Designing a nanobody against UPF0102 protein HRbin30_01740

The target is the bacterial UPF0102 protein HRbin30_01740.

Target sequence: MRRKATSAATGAVGEAIACRFLESRGYRVIDRNVFCRAGELDLVAWQGDTLVFVEVKTRTSEGLRATVESVHPGKQRRLLRAAEAYLARAGLCPRETRFDVVIVTGVGEETSCTLIIGAFEDRH

Starting nanobody, numbered sequentially along the chain: DVQLVESGGGLVNPGGSLRLSCAASGRTFSDYSMGWFRQAPGKEREFVVAISPNGRTFDAVSLEGRFTISRDNAKNTVYLQINSLRPEDTAVYYCASHWVFSQNGGIRPDGYDYWGQGTLVTVSS

The predicted pose of the binder on its target:
Amino acid sequence: MRRKATSAATGAVGEAIACRFLESRGYRVIDRNVFCRAGELDLVAWQGDTLVFVEVKTRTSEGLRATVESVHPGKQRRLLRAAEAYLARAGLCPRETRFDVVIVTGVGEETSCTLIIGAFEDRH
Amino acid sequence: DVQLVESGGGLVNPGGSLRLSCAASGRTFSDYSMGWFRQAPGKEREFVVAISPNGRTFDAVSLEGRFTISRDNAKNTVYLQINSLRPEDTAVYYCASHWVFSQNGGIRPDGYDYWGQGTLVTVSS
């Protein structure tokens, strides 16, 4: 009955796919859908003793250009500030943090994921 | 500090609709994430829906989209629109606020800093 496969609904499906993919790769997802004034985070996960903030991007053949846009500097700043707010609220002091990207490509049975480790980092 | 006051509760027939309001004190209310919780008699307080400062929403899947949150930052007010009311929706509804929402923390009551007193919704059986 639901025929409104909007971008928001597609994004939620993409995030679920990304979460399962990351867990199959040894990540332990501990949170999702962080939002605050500073910005938003899609997924938060441990990989070993590194706390990783994961941005999920979806693409199809029609939307390739939109997903090719990298995490540009303005968004990187927002992600960094959102990560700081999350850590402060959660009371977490990880030894290392990292920002990864998962690109979810395709629909239905032909869905695949690409993992970009360390897409950008809080240098120093 | 933020003070939250809910209103709009009452007795409604099954299948009906109701809009709850949550008035907040303070001009910087627009910086907070807001949520609605409910507590039925004899049950734990449960998450209903939340809204970020910039309007992104997250709702409990079990409620089948019948609950819609919105905010009017000019009036420092958050709304909960409840549609297709059922007797099991009978509960005290609470408004709450937090400066950082997350799916795991934000569905738990202990993740919120400020709470209203609650407003009772009764759906006749």
């Amino acid at each position: 009955m639901r025929r409104k496969a909007t971008s928001a609904a597609t994004g939620a499906v993409g995030e679920a796919i990304a979460c399962r993919f990351l867990e199959s790769r040894g990540y332990r997802v501990i949170d999702r859908n962080v939002f605050c004034r500073a910005g938003e985070l899609d997924l938060v996960a441990w990989q070993g003793d590194t706390l990783v903030f994961v941005e999920v991007k979806t693409r199809t053949s029609e939307g390739l250009r939109a997903t090719v846009e990298s995490v540009h500097p303005g968004k990187q700043r927002r992600l960094l500030r959102a990560a700081e707010a999350y850590l402060a609220r959660a009371g977490l002091c990880p030894r290392e943090t990292r920002f990864d990207v998962v690109i979810v490509t395709g629909v239905g049975e032909e869905t695949s994921c690409t993992l970009i480790i360390g897409a950008f980092e809080d240098r120093h | 500090d933020v003070q939250l006051v809910e209103s709009g509760g009452g007795l409604v027939n099954p299948g009906g609709s109701l809009r709850l309001s949550c008035a907040a004190s303070g001009r910087t209310f627009s910086d907070y994430s807001m949520g609605w919780f409910r507590q039925a008699p004899g049950k734990e307080r449960e998450f209903v829906v939340a809204i970020s400062p910039n309007g992104r929403t997250f709702d409990a899947v079990s409620l089948e989209g019948r609950f819609t949150i919105s905010r009017d930052n000019a009036k420092n007010t958050v709304y909960l629109q409840i549609n297709s009311l059922r007797p099991e929706d009978t509960a005290v509804y609470y408004c709450a606020s937090h400066w950082v929402f997350s799916q795991n923390g934000g569905i738990r009551p202990d993740g919120y800093d400020y709470w209203g007193q609650g407003t009772l919704v009764t759906v006749s059986s």

All structures and binding outcomes here are computed predictions, and none comes from an experiment.

1. Problem: The starting nanobody is the first template, the design to be edited. What does G105→F do in its CDR3 loop? Solution: Predicted affinity is higher, and this candidate becomes the template. Glycine only grazes target D31, whereas phenylalanine rests against target Y86, R89 and A90. Covering this helical patch probably outweighs the lost hydrogen bond from binder N104 to the backbone of target I30.

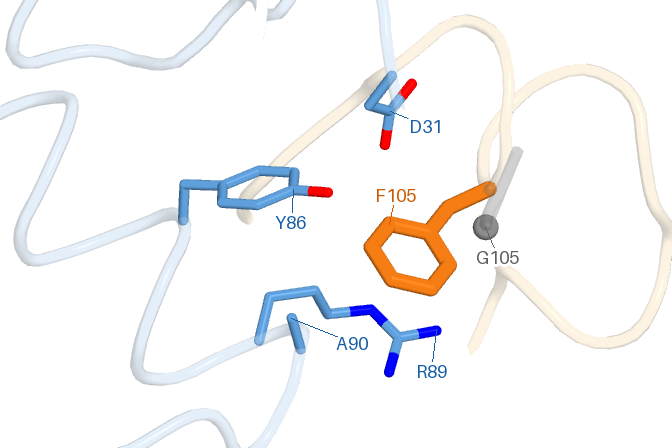
G105→F beside target D31, Y86, R89 and A90, with the old side chain gray, the new one orange and target residues blue. Throughout, dashed lines are the polar contacts of just the one model drawn; the text goes by what most predictions agree on, which may be fewer bonds.

2. Problem: How does F101→Y, also in CDR3, fare? Solution: The modelled interaction gets weaker, so F101 stays. Both rings lie against target F35, and both residues form a backbone hydrogen bond with it. The contacts do not explain the cost of the added hydroxyl.

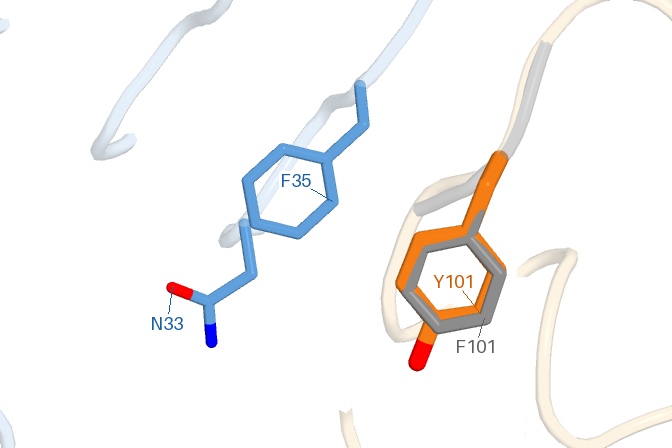
F101→Y beside target N33 and F35.

3. Problem: What follows from S52→F/P53→L/F101→L, spanning CDR2 and CDR3? Solution: The combination is expected to enhance affinity and becomes the template. Binder F52 touches target F35 as serine did, while L53 adds target F35 to proline's contact with C36. Binder L101 keeps the backbone bond to F35 but gives up the packing. More nonpolar cover from CDR2 may help, though this candidate cannot separate the edits.

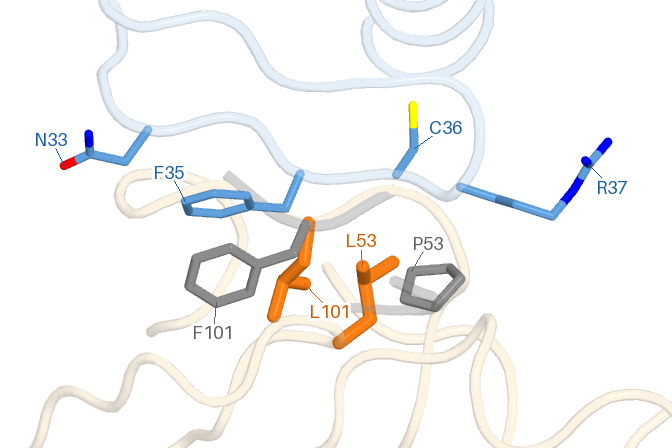
F101→L and P53→L near target N33, F35, C36 and R37.

4. Problem: What is the effect of V100→P in CDR3? Solution: Predicted affinity is much lower, and the template stands. Valine nestles among target C36, A85 and R89, but the proline candidate cannot be placed reliably. Proline's rigid ring may distort the backbone beside the bond between binder L101 and target F35.

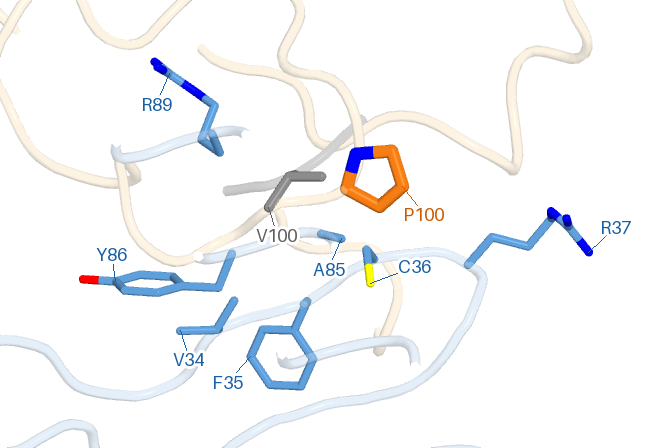
V100→P overlaid on the template's pose, near target C36, A85 and R89.

5. Problem: How does F52→S/Q103→D/I107→T compare with the template? Solution: It is far inferior by the score and is dropped. In the template, binder F52 touches target F35, binder Q103 hydrogen-bonds to target R32 and N33, and binder I107 has no lasting target contact. Without a dependable model of the new complex, the cause is unclear.

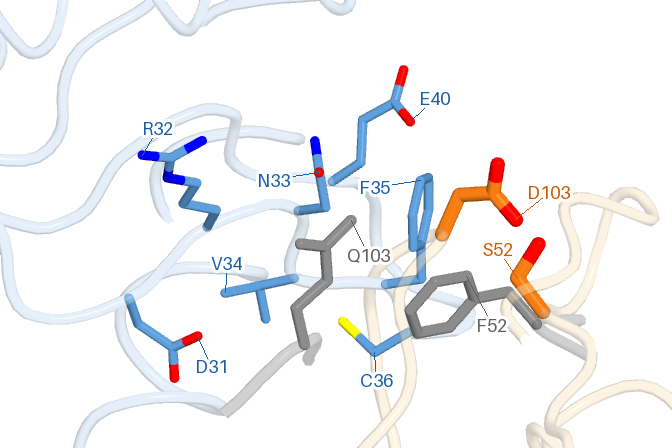
Q103→D and F52→S on the template's pose, near target R32, N33 and F35.

6. Problem: What happens with W99→A in CDR3? Solution: The edit is predicted to be harmless but brings no gain, so the template keeps W99. Either residue merely skims target F35, C36 and R37, suggesting that the large ring contributes little here.

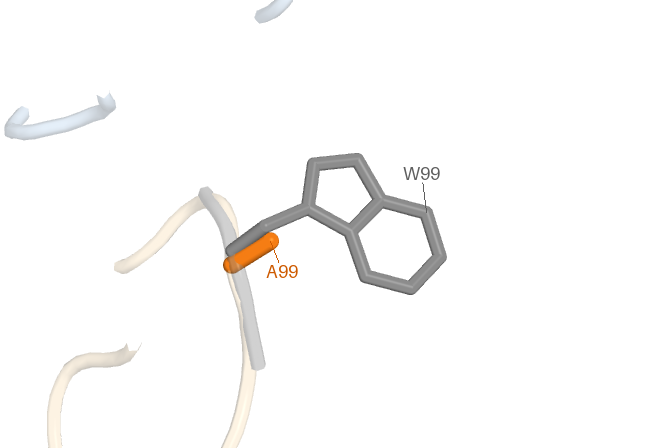
W99→A, with no target residue near enough to draw.

7. Problem: What does F52→Y/L53→F/Q103→L/Y112→R do? Solution: The modelled interaction gets much weaker, and the set is discarded. The edits alter the CDR2 residues covering target F35 and C36, remove a polar side chain beside target N33, and put a positive charge near target R89. Any of these could matter, but no trustworthy pose emerges.

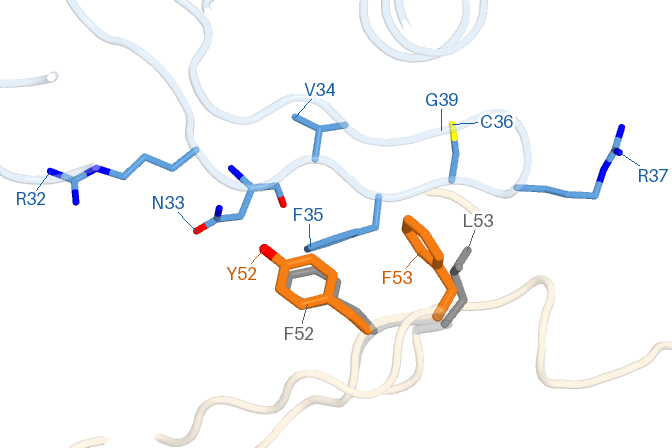
F52→Y and L53→F on the template's pose, near target F35, C36 and R37.

8. Problem: How does the single CDR3 edit S102→Q turn out? Solution: It is expected to reduce affinity sharply, so serine remains. Serine hydrogen-bonds to target D31 and fits against target V34. The glutamine candidate has no reliable placement, perhaps because this spot beside the target's strand lacks room for a longer side chain.

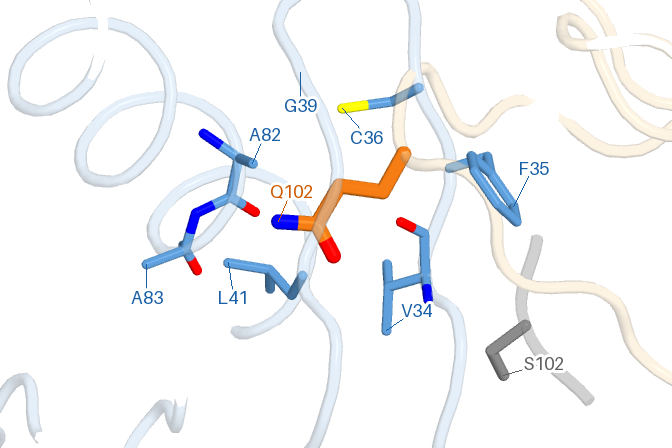
S102→Q on the template's pose, near target V34, F35 and C36.

9. Problem: What comes of L53→E/R56→K/H98→Y/Y112→F? Solution: The set is predicted to be very harmful and is not kept. In the template, binder L53 and R56 lean on target F35, while binder H98 bonds to target R89 and Y112 brushes it. A charge at position 53 may suit its nonpolar surroundings poorly, but the new complex is too uncertain to tell.

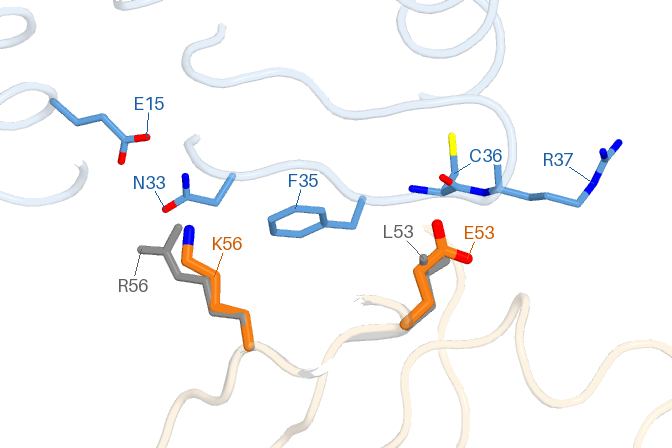
L53→E and R56→K on the template's pose, near target N33, F35 and C36.

10. Problem: Where does R56→N/L101→R/F105→R leave predicted affinity? Solution: It is far lower, and the template is unchanged. Binder R56 and L101 ordinarily meet target F35, and binder F105 covers the target helix. An arginine at 105 might be repelled by target R89, although there is no credible pose to check.

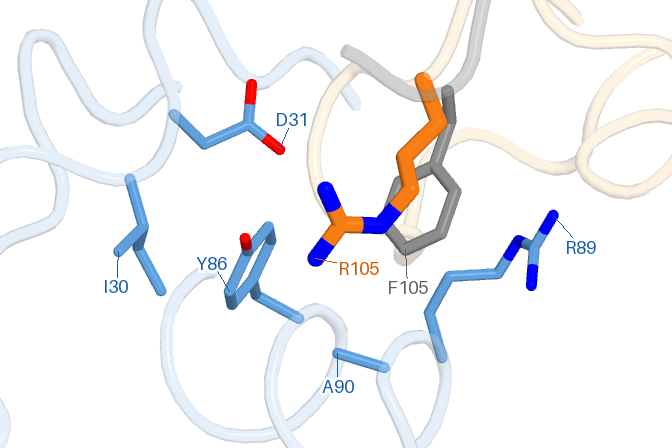
F105→R on the template's pose, near target Y86, R89 and A90.

11. Problem: How does S102→D/Q103→K/F105→Y fare in CDR3? Solution: It is greatly inferior by the score and is set aside. The edits affect contacts with both the target's D31–V34 stretch and its helix, and the new arrangement is unresolved. One plausible cost is that binder D102 would face the like charge of target D31.

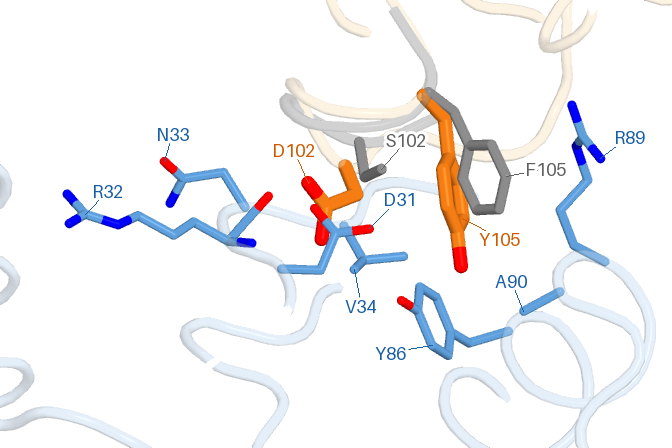
F105→Y and S102→D on the template's pose, near target D31, V34, Y86 and R89.

12. Problem: What does restoring phenylalanine with L101→F do? Solution: The modelled interaction gets much weaker, so L101 stays. The backbone bond to target F35 persists. Elsewhere, binder H98 and D110 lose contacts with target R89, binder D113 gains a salt bridge to it, and binder Q103 gains contacts with target D31 and R32. These mixed shifts do not explain why leucine is favored in this template.

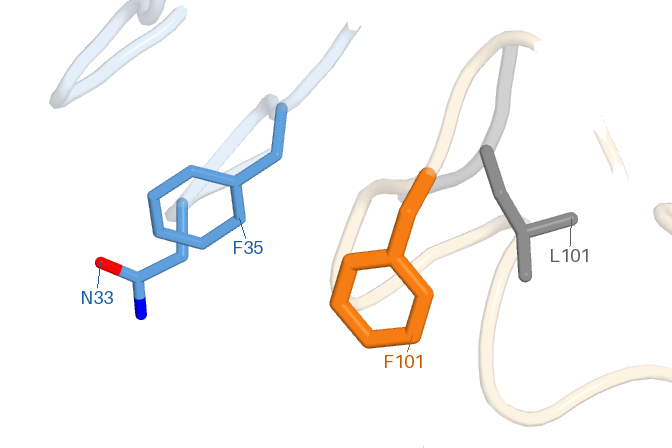
L101→F beside target N33 and F35.

13. Problem: What results from D31→W/W99→I/N104→K, spanning CDR1 and CDR3? Solution: Predicted affinity is much lower, and the edits are dropped. Binder D31 loses its salt bridge to target R37, and binder N104 loses its backbone hydrogen bond and packing with target D31. The nanobody shifts, and none of the new residues holds a steady contact. Losing those polar anchors may be responsible.

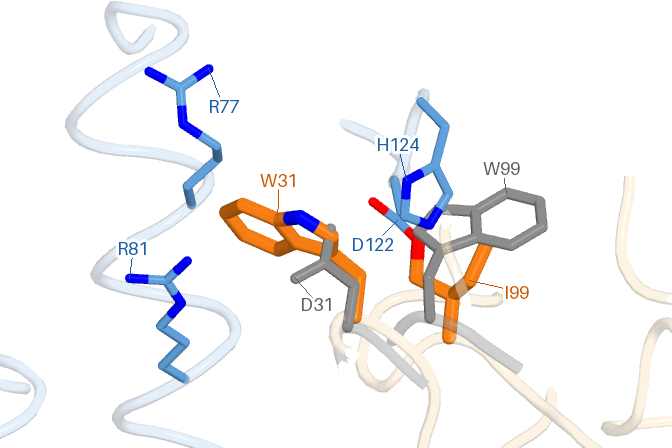
W99→I and D31→W, with the old binder laid onto the new pose, near target R77, R81, D122 and H124.

14. Problem: How does F52→S/H98→A/V100→I/Q103→D compare? Solution: It is superior by the score and becomes the template. Binder I100 keeps valine's contacts and also reaches target V34 and Y86, plausibly filling the space between strand and helix better. Binder D103 retains glutamine's bonds, adding a backbone bond to target D31 and packing against R32. Binder S52 still touches target F35, now joined by binder F58, and binder N54 bonds to target E40. Binder A98 lets go of target R89. No edit earns sole credit, but the two shared with candidate 5 cast suspicion on I107→T there.

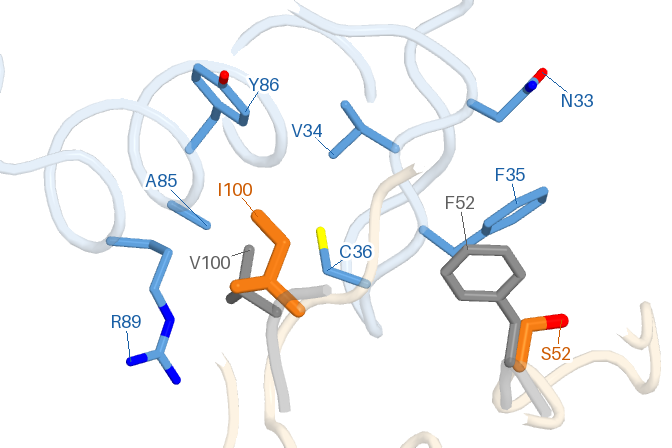
V100→I and F52→S near target V34, F35, C36, A85, Y86 and R89.

15. Problem: What is the effect of S33→T/D59→R/N104→D/F105→H? Solution: The set is expected to reduce affinity greatly and is not adopted. Binder S33 has no regular target contact, but binder D59 pairs with target R2, N104 lies against target D31, and F105 covers the target helix. No firm pose emerges. Positions 59 and 104 might now both face like charges, and histidine offers less nonpolar surface.

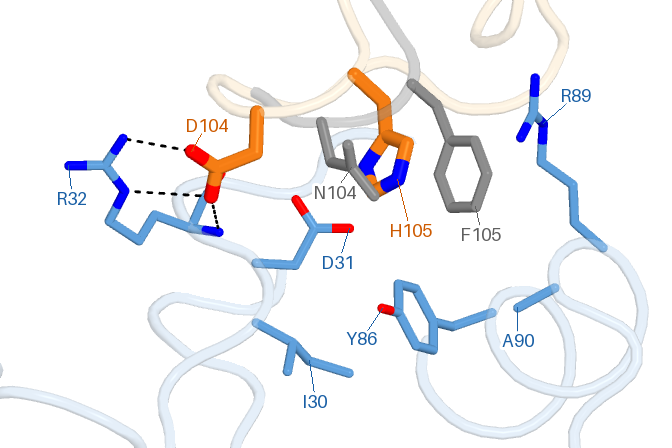
N104→D and F105→H near target D31, Y86, R89 and A90.

16. Problem: What happens with S102→G? Solution: The edit is predicted to be very harmful, so serine stays. Glycine loses the hydrogen bond to target D31 and the packing against V34, while CDR2 loses contacts with target F35, R37 and E40. Together with candidate 8, this suggests a need for a small side chain that can donate a hydrogen bond.

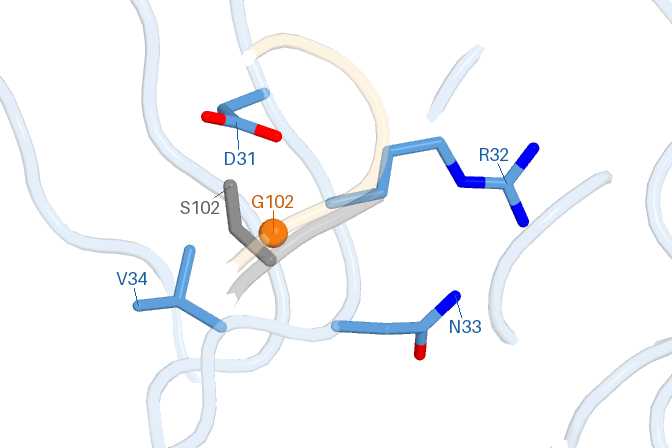
S102→G beside target D31, R32, N33 and V34.

17. Problem: How does S52→G/L101→I/D103→S/N104→L turn out? Solution: The modelled interaction gets weaker, and the template holds. The new CDR3 residues preserve the backbone bonds to target D31, R32 and F35. However, binder G52 no longer touches target F35, and binder L53 slips from target F35 and R37. Thinner CDR2 packing may account for the decline, though no edit is isolated.

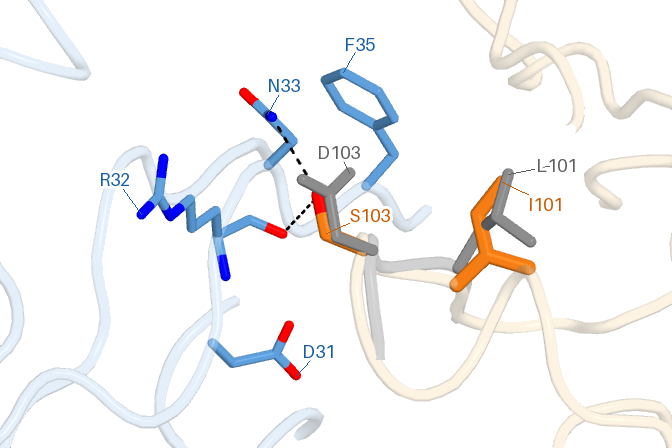
D103→S and L101→I beside target D31, R32, N33 and F35.

18. Problem: What does S102→E/D103→A/G111→L do in CDR3? Solution: Predicted affinity is far lower, and the candidate is discarded. Binder G111 only grazes target R89, whereas binder S102 and D103 bond to the target's D31–N33 stretch. The new complex cannot be modelled with confidence, but glutamate at 102 would bring both extra length and a negative charge beside target D31.

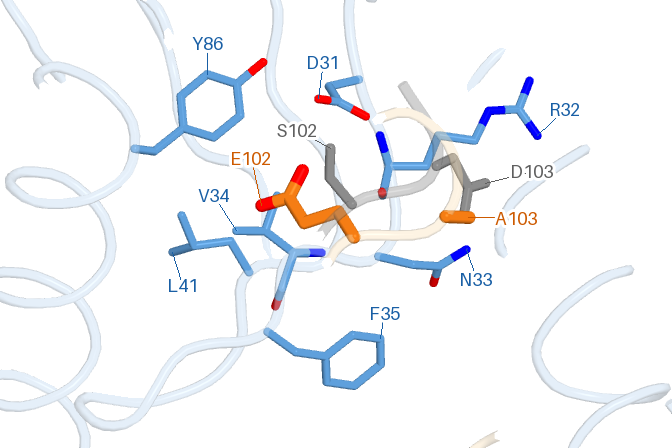
D103→A and S102→E on the template's pose, near target D31, R32, N33 and V34.

The best design is candidate 14, which differs from the start by P53→L/H98→A/V100→I/F101→L/Q103→D/G105→F. Its predicted affinity is far higher than the starting nanobody's, and its interface is modelled with confidence.

Final sequence: DVQLVESGGGLVNPGGSLRLSCAASGRTFSDYSMGWFRQAPGKEREFVVAISLNGRTFDAVSLEGRFTISRDNAKNTVYLQINSLRPEDTAVYYCASAWILSDNFGIRPDGYDYWGQGTLVTVSS

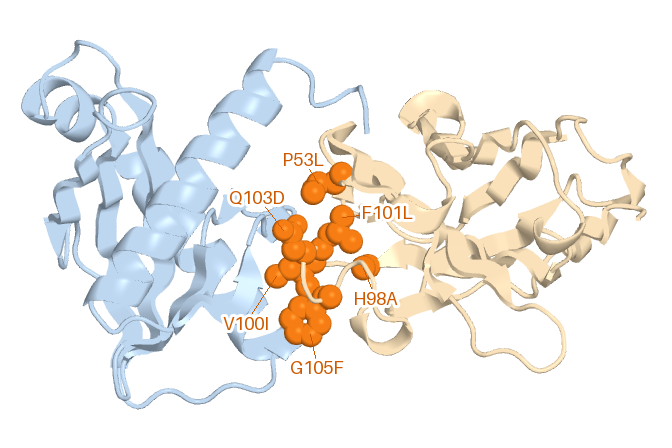
The final complex, with the target pale blue, the binder pale orange and side chains that differ from the start as orange spheres.

The predictions favor a binder whose residues 101–104 run along target D31–F35, held by backbone hydrogen bonds. In that stretch they prefer serine at 102 and leucine over phenylalanine at 101, with aspartate or glutamine at 103 and asparagine at 104 in the better designs. Nonpolar binder residues flank it: isoleucine or valine at 100 between the target's strand and helix, and phenylalanine at 105 over target Y86, R89 and A90. The favored design also covers target F35 with CDR2, including L53, and pairs binder D31, D59 and D113 with target R37, R2 and R89, respectively.

In the binder, the predictions disfavor proline at 100, aromatic rings at 101, and glycine or glutamine at 102. Placing like charges beside target D31, R2 or R89 also looks unfavorable, though that evidence comes only from combined edits.